Fitting a nanobody to the ribonuclease VapC

This site on ribonuclease VapC from Verrucomicrobiota poses a problem of mixed chemistry. Its helices display aromatic and aliphatic side chains among charged ones, beside a loop carrying proline, serine and arginine. A binder has to cover the greasy parts without leaving buried polar groups unpaired.

Target sequence: MPAFLLDTNVLSEIRKGPSRAQPEVWQWWLAMKDQPLFLSVMTLGEIRKGIDRIASRDQPQALLLERWLEEVKESFKAQLIDITPAIAERWGRLQAIRVLPEVDALLASTALHHDLTLVTRNEVDFDGLGVRVLNPFLKG

Starting nanobody: QVQLVESGGGLVQAGGSLRLSCAASGSDISFYNAGWYRQAPGKQRELVAAIDPEGDINYADSVKGRFTLSRDNAKNTVYLQMNSLKPEDTAVYYCNVYFIRDYWGQGTQVTVSS

Predicted starting complex, target first:
């Protein structure tokens, strides 16, 4: 069975639900939600950053996102992948051959280390790195 | 853990109305996507209507204008008002609350006679 590592953009789109999510992503989610799904701990950090950036300006939305973050942590539990020394070294090797944003490189390194398919909107950014990539935002 | 209890199903003549209720416990459903799905014999379960945490509602095309989804946050309850019912609406209706994990009610039978 294939196993998937979701990036923050994919997870954020799924949160929107059937009323607001892009139809292609929502259909992909319906087909895949019972498969092995993983998150990097860096995704928790990106969500926390987003919450804290809006907390003083949009408290109702920040509260919604706080509850969502709690549910994400509970739903994934053992499926939250730490940045281990092995993943950090793989990250260093990857950055030596291709300059990527730091979080993207960590996601690719995590996926490679655990033999996961990276689910992302930015599939082209990972070409040639040996990581399997799936883009559920594509029509079709 | 979220627990969902549905009520309000039954037998009704075509053109009639029913109101389904889904009372939730264990979590505040206003923070999740909540709604109703239905499954007719021999068919796949399909979305009827859902409301997201921001309050946006999505209806299946087959029920637009006839069904109204609402949420009462004080009672932690989601309602489906079904008007102008047709025999094609006959199905088991399931309450759903979700994000990564789906929570489902037991289902309530709606039967619309011609």
């Amino acid at each position: 069975m294939p196993a998937f590592l979701l990036d923050t953009n994919v997870l954020s789109e799924i949160r929107k639900g059937p009323s607001r999510a892009q139809p292609e992503v929502w259909q992909w989610w319906l087909a895949m939600k019972d498969q092995p799904l993983f998150l990097s701990v860096m995704t928790l950090g990106e969500i926390r950053k987003g919450i804290d950036r809006i907390a003083s300006r949009d408290q109702p939305q920040a509260l919604l996102l706080e509850r969502w973050l709690e549910e994400v942590k509970e739903s994934f539990k053992a499926q939250l992948i730490d940045i281990t020394p092995a993943i950090a070294e793989r990250w260093g090797r990857l950055q030596a051959i291709r300059v990527l944003p730091e979080v993207d490189a960590l996601l690719a390194s995590t996926a490679l280390h655990h033999d996961l398919t990276l689910v992302t909107r930015n599939e082209v950014d990972f070409d040639g790195l040996g990581v399997r990539v799936l883009n559920p935002f594509l029509k079709g | 853990q979220v627990q969902l209890v549905e009520s309000g199903g039954g037998l009704v003549q075509a053109g009639g109305s029913l109101r389904l209720s889904c009372a939730a416990s264990g979590s505040d459903i206003s923070f999740y996507n909540a709604g109703w799905y239905r499954q007719a014999p021999g068919k796949q379960r399909e979305l009827v209507a859902a409301i997201d945490p921001e309050g946006d509602i999505n209806y299946a095309d087959s029920v637009k204008g006839r069904f109204t989804l609402s949420r009462d946050n004080a009672k932690n309850t989601v309602y489906l008002q079904m008007n102008s019912l047709k025999p094609e609406d006959t199905a088991v209706y399931y309450c759903n609350v979700y994000f990564i994990r789906d929570y489902w009610g037991q289902g309530t039978q709606v039967t619309v006679s011609s």

Numbering is sequential along each chain and follows no antibody scheme. All structures and effects on binding here are computed predictions, with none measured in a laboratory.

At the start, the binder's CDR1 lies against target L64 and R67, CDR2 faces target R15 through R20, and CDR3 reaches target W26, W68 and F76. Each trial changes the binder, starting from the best design so far.

Trial 1. F31R, D52N and E54W replace a ring resting on target L64 and R67, an acid paired with target R20, and another paired with target R15 and R20. With these changes, the complex is predicted to be far less stable, so they are dropped. No reliable pose emerges, but removing two acids and adding a cation plausibly suits these arginines poorly.

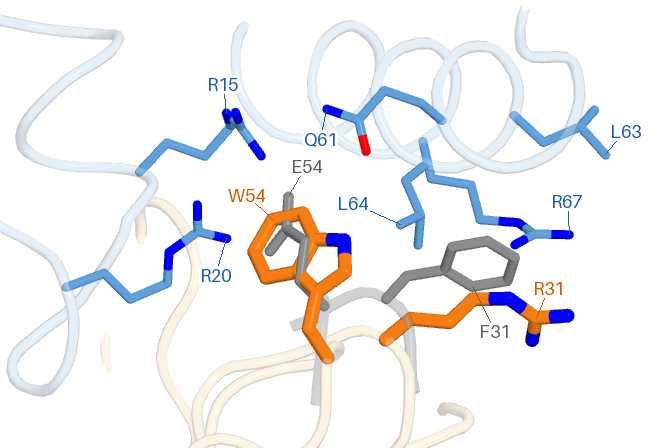
E54W and F31R near target R15, R20, L64 and R67, with old side chains gray, new ones orange and target residues blue. Here and below, any dashes link polar atoms that lie close in one sampled model; a bond that most other predictions lack is treated as absent in the text.

Trial 2. Y32I replaces a CDR1 tyrosine that grazes target E71. In silico, it should leave affinity about the same, and Y32 stays. Isoleucine finds no lasting partner and binder N58 loses its hydrogen bond to the target P18 backbone, apparently at little cost.

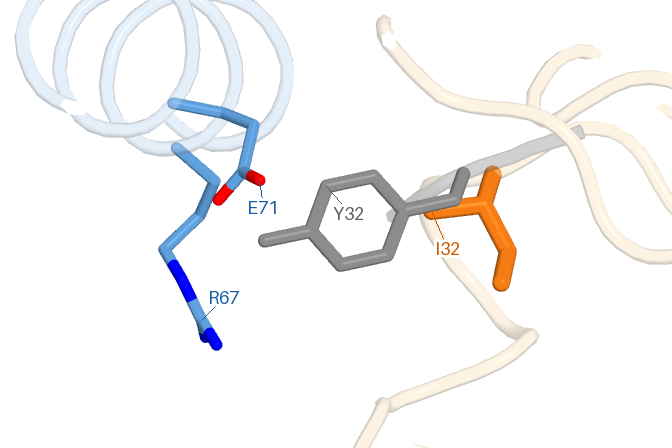
Y32I beside target R67 and E71.

Trial 3. S27G, P53F and E54R alter a serine with no regular contact, a proline against target L64, and the acid bridging target R15 and R20. Following these changes, modelled binding is severely impaired, and they are discarded. The geometry is uncertain, though R54 would probably repel both arginines.

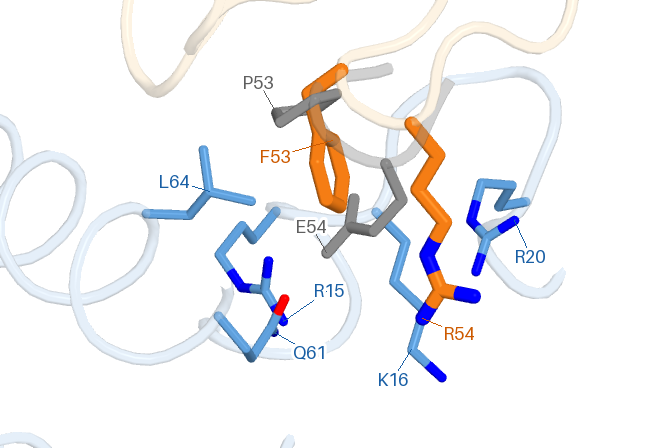
E54R and P53F near target R15, R20 and L64.

Trial 4. Y32F removes the hydroxyl from the tyrosine near target E71, while D52E lengthens an acid paired with target R20. The pair is predicted to hurt binding badly and is not kept. Both look conservative, and there is no dependable structure to explain the loss.

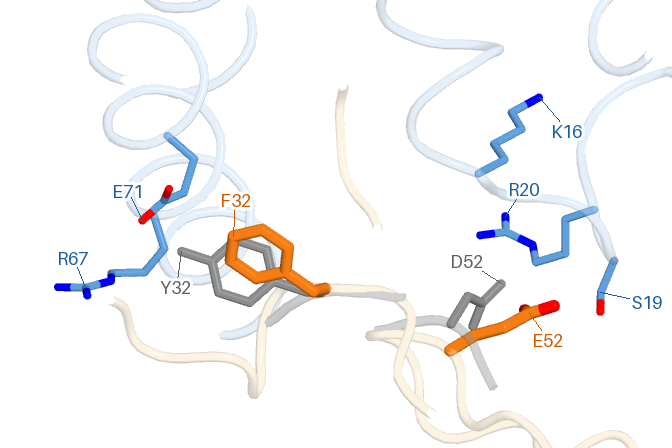
D52E and Y32F near target R20, R67 and E71.

Trial 5. I100R replaces a CDR3 isoleucine nestled against target S75 and F76. Compared with the best design so far, its predicted binding is far worse, so I100 stays. The model cannot settle on a placement; a long, charged side chain likely fits poorly in this largely nonpolar spot.

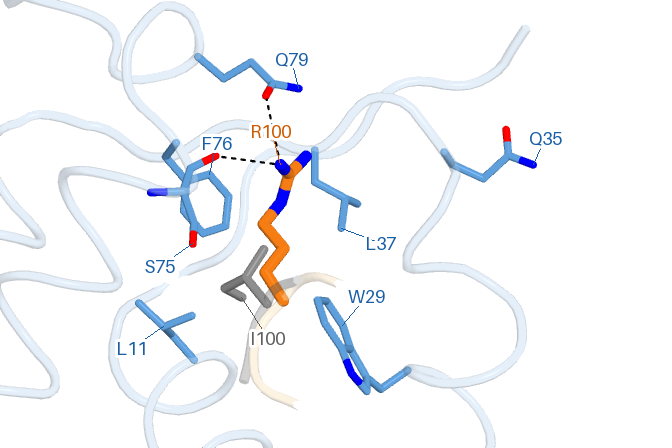
I100R among target L11, W29, S75 and F76.

Trial 6. A50L, D56P and R101G change an alanine brushing target P18, an acid salt-bridged to target R20, and an arginine skimming target S75. If the binder takes all three, the complex is expected to be less stable, so the starting design stands. The new contacts are unclear, but proline and glycine could each disturb loop shape.

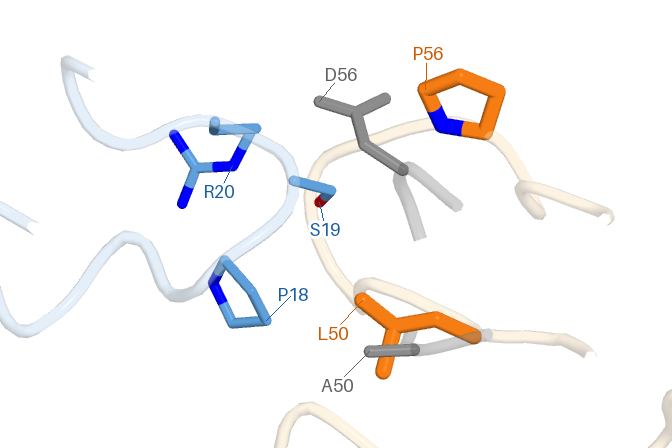
A50L and D56P beside target P18, S19 and R20.

Trial 7. N33F, Y98F and F99M come together. Binder N33 hydrogen-bonds to the target R15 backbone, Y98 leans on target W26, and F99 meets target R15, W68 and E71. By computation, the set should raise affinity, and it is carried forward. F33 now covers target G17 and P18, F98 reaches target I14, W26 and W29, and M99 retains target W68 and E71. Binder R101 also settles against target S75, while N58 loses its backbone hydrogen bond. Broader nonpolar contact may explain the gain, though no change is isolated.

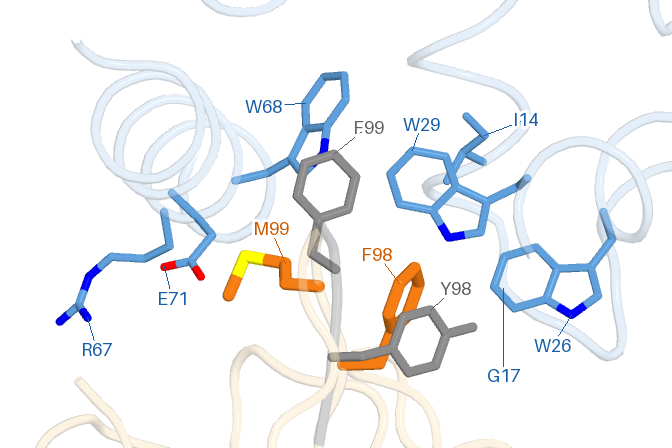
F99M and Y98F among target I14, W26, W29, W68 and E71.

Trial 8. Y32W, P53L and F98W enlarge a tyrosine now hydrogen-bonded to target E71, the proline on target L64, and the ring against target I14, W26 and W29. Afterward, the complex shows greatly impaired predicted binding, and none is retained. Crowding is a reasonable guess, without a trustworthy pose to confirm it.

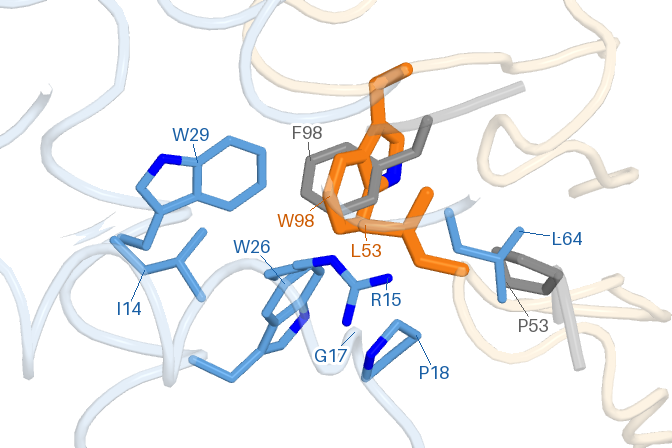
F98W and P53L near target I14, W26, W29 and L64.

Trial 9. N58S shortens a CDR2 residue lying against target S19. The change helps predicted binding and joins the best design so far. S58 hydrogen-bonds to target S19, probably because the shorter side chain places its hydroxyl at a suitable distance.

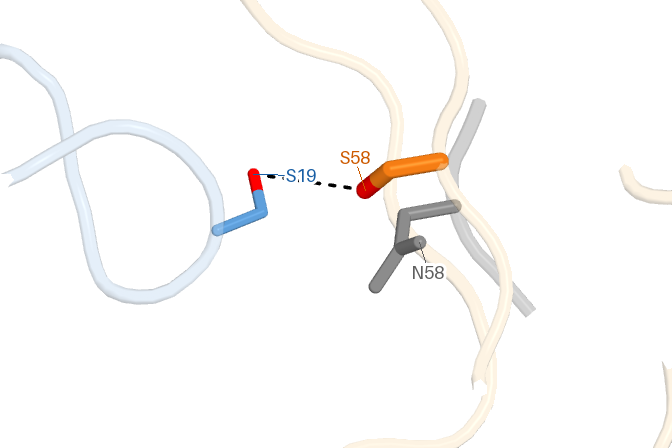
N58S beside target S19.

Trial 10. M99F restores the original ring where methionine touches target W68 and E71. Against the best design so far, its computed binding is far worse, so M99 remains. No convincing pose results. Phenylalanine was accommodated at the start, so methionine's flexibility may matter specifically alongside newer residues such as F33 and F98.

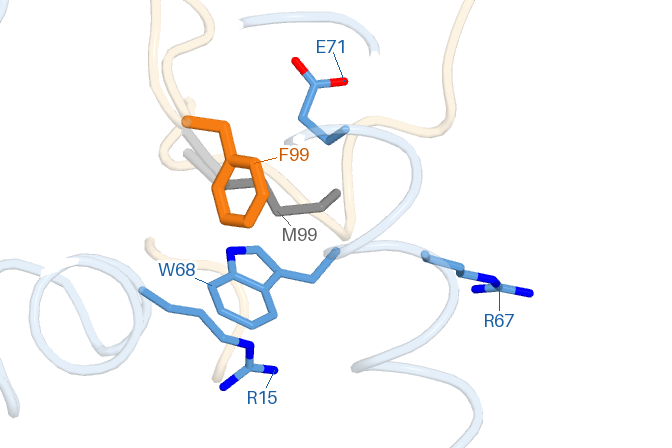
M99F near target R15, W68 and E71.

Trial 11. D52E, now alone, extends the acid paired with target R20. With it, the modelled complex is about as stable as before, and D52 stays. E52 lies along that arginine and keeps the salt bridge, but binder E54 loses its own bridge to it, suggesting an even trade.

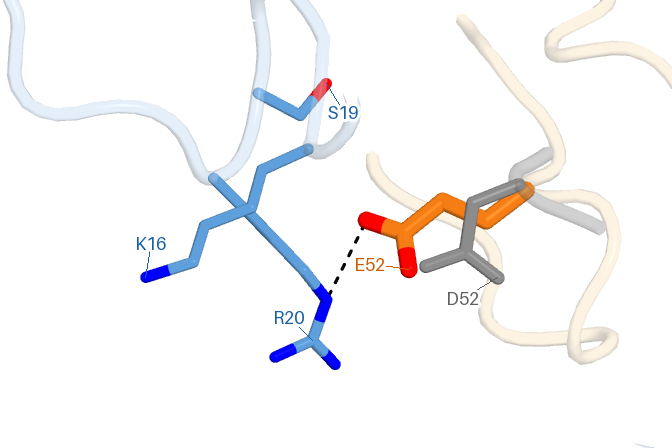
D52E near target K16, S19 and R20.

Trial 12. Y32F, also alone, alters a tyrosine lightly touching target R67 and E71. In silico, it should lower affinity, and it is rejected. F32 holds no persistent contact. The hydroxyl may offer useful polar interactions here, although isoleucine was tolerated in the starting design, so any such benefit depends on context.

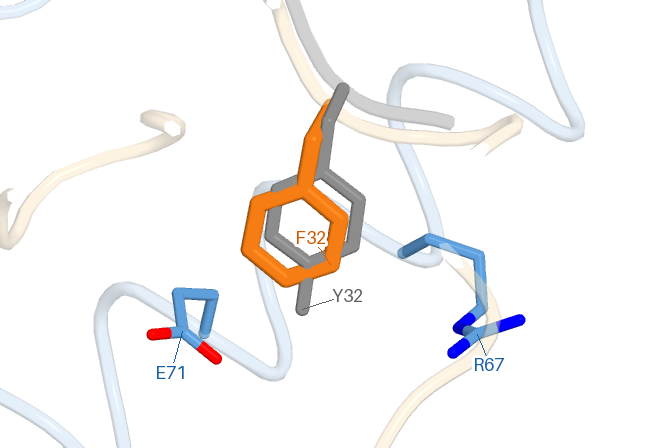
Y32F beside target R67 and E71.

Trial 13. F31L, Y32N and Y103W replace a ring spanning target L63, L64 and R67, and two tyrosines at the fringe of target E71. Following these changes, predicted binding is sharply impaired, and they are set aside. The binder cannot be placed reliably; reduced aromatic coverage by CDR1 is one possible cause.

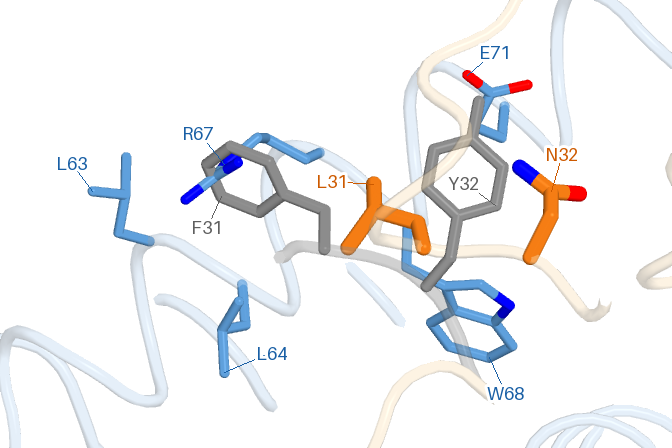
F31L and Y32N near target L63, L64, R67 and E71.

Trial 14. D52T and P53A replace the acid bridging to target R20 and the proline against target L64. The pair is predicted to help binding greatly and is carried forward. T52 only skims target K16, S19 and R20, while A53 still meets target L64. Binder E54 loses its bridge to target R20, and F31 its contact with target L63. These contacts do not explain the gain; perhaps CDR2 sits with less strain.

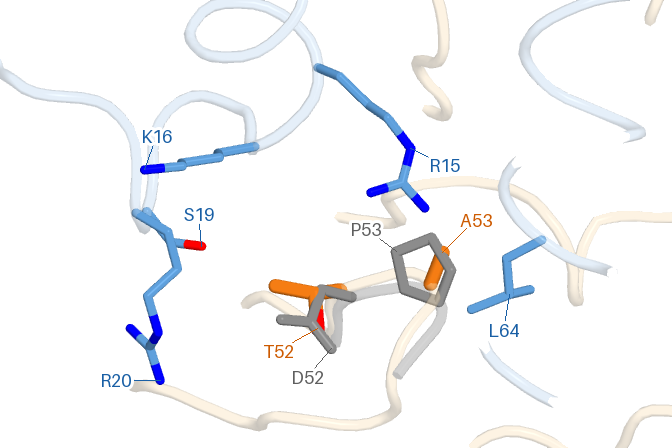
P53A and D52T near target K16, S19, R20 and L64.

Trial 15. S27A removes a CDR1 hydroxyl from a residue now hydrogen-bonded to target R67. Its modelled binding is judged about equal to that of the best design so far, which keeps S27. Alanine loses the contact, but binder R101 gains a salt bridge to target E71 and a hydrogen bond to target S75, possibly compensating.

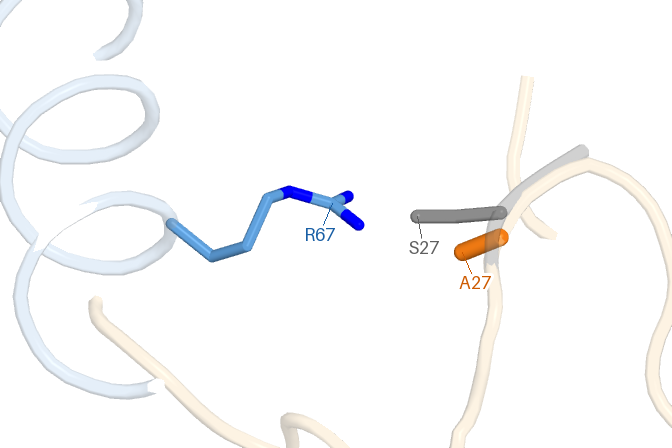
S27A beside target R67.

Trial 16. F33N, A53P and D56S change residues that respectively cover target P18, touch target L64 and graze target R20. Given all three, the complex is expected to be about as stable as before, and they are not adopted. N33 regains its hydrogen bond to the target R15 backbone, while P53 and S56 keep their predecessors' contacts. Binder T52 closes onto target R20, and I100 leaves target W68. Proline's tolerated return hints that T52 mattered in trial 14, but the accompanying changes prevent a firm assignment.

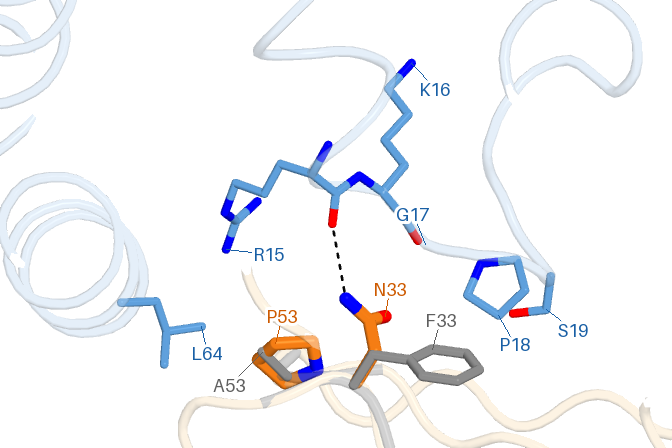
F33N and A53P near target R15, P18 and L64.

Trial 17. Y32D and I100V alter a tyrosine hydrogen-bonded to target R67 and an isoleucine contacting target W68, E71, V72 and S75. By prediction, they should lower affinity steeply, and both are dropped. The new arrangement is uncertain. Valine may underfill its space, or aspartate may repel target E71.

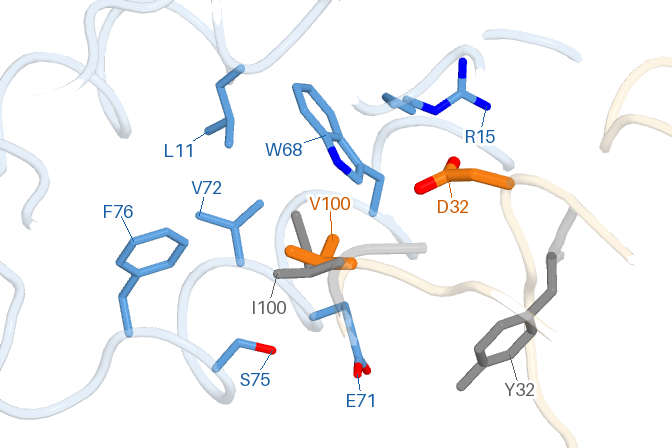
I100V and Y32D, laid onto the earlier design's pose, near target W68, E71, V72 and S75.

Trial 18. Y32E, E54P and F98L replace that same tyrosine, an acid engaging target R15, Q61 and L64, and the ring against target I14, G17, W26 and W29. With these in place, computed binding is heavily impaired, and they are discarded. No clear pose is available, but losing a salt bridge and shrinking a hydrophobic contact could both contribute.

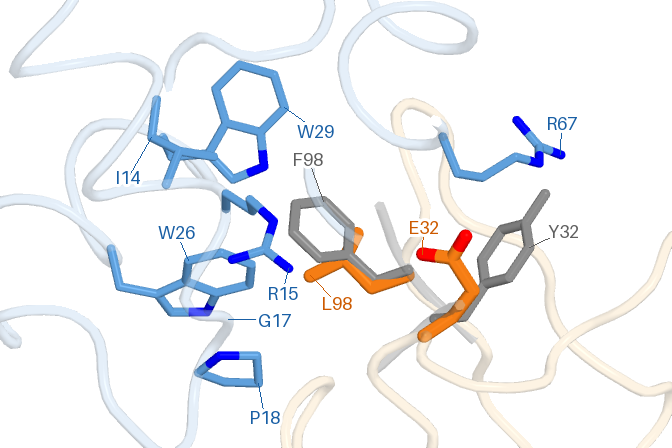
F98L and Y32E, laid onto the earlier design's pose, near target I14, W26, W29 and R67.

The overall best design comes from trial 14 and carries N33F, D52T, P53A, N58S, Y98F and F99M. It is predicted to bind far better than the start, with a confidently modelled interface.

Final sequence: QVQLVESGGGLVQAGGSLRLSCAASGSDISFYFAGWYRQAPGKQRELVAAITAEGDISYADSVKGRFTLSRDNAKNTVYLQMNSLKPEDTAVYYCNVFMIRDYWGQGTQVTVSS

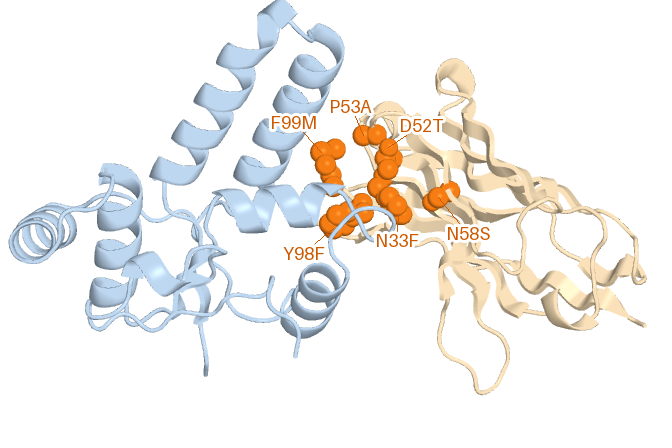
The whole final complex, with the target pale blue, the binder pale orange, and side chains that differ from the start as orange spheres.

For this target, the predictions favor a closely fitted, hydrophobic CDR3: phenylalanine at 98 against target I14, W26 and W29, flexible methionine at 99 over target W68, and isoleucine at 100 beside target V72 and S75. In CDR1 they favor keeping F31 on target L64 and R67, with Y32 hydrogen-bonding to that arginine. Binder F33 and framework L47 cover target P18, although asparagine can also serve at 33.

In CDR2, the favored pattern is an acid at 54 facing target R15, threonine at 52 together with alanine or proline at 53, and a small polar serine at 58. Salt bridges to target R20 appear dispensable. The clearest things to avoid are arginine at 100 and, in the improved designs, phenylalanine at 99 or 32. Replacing E54 or F31, or putting tryptophan or leucine at 98, also looks unfavorable, though that evidence comes only from combined changes.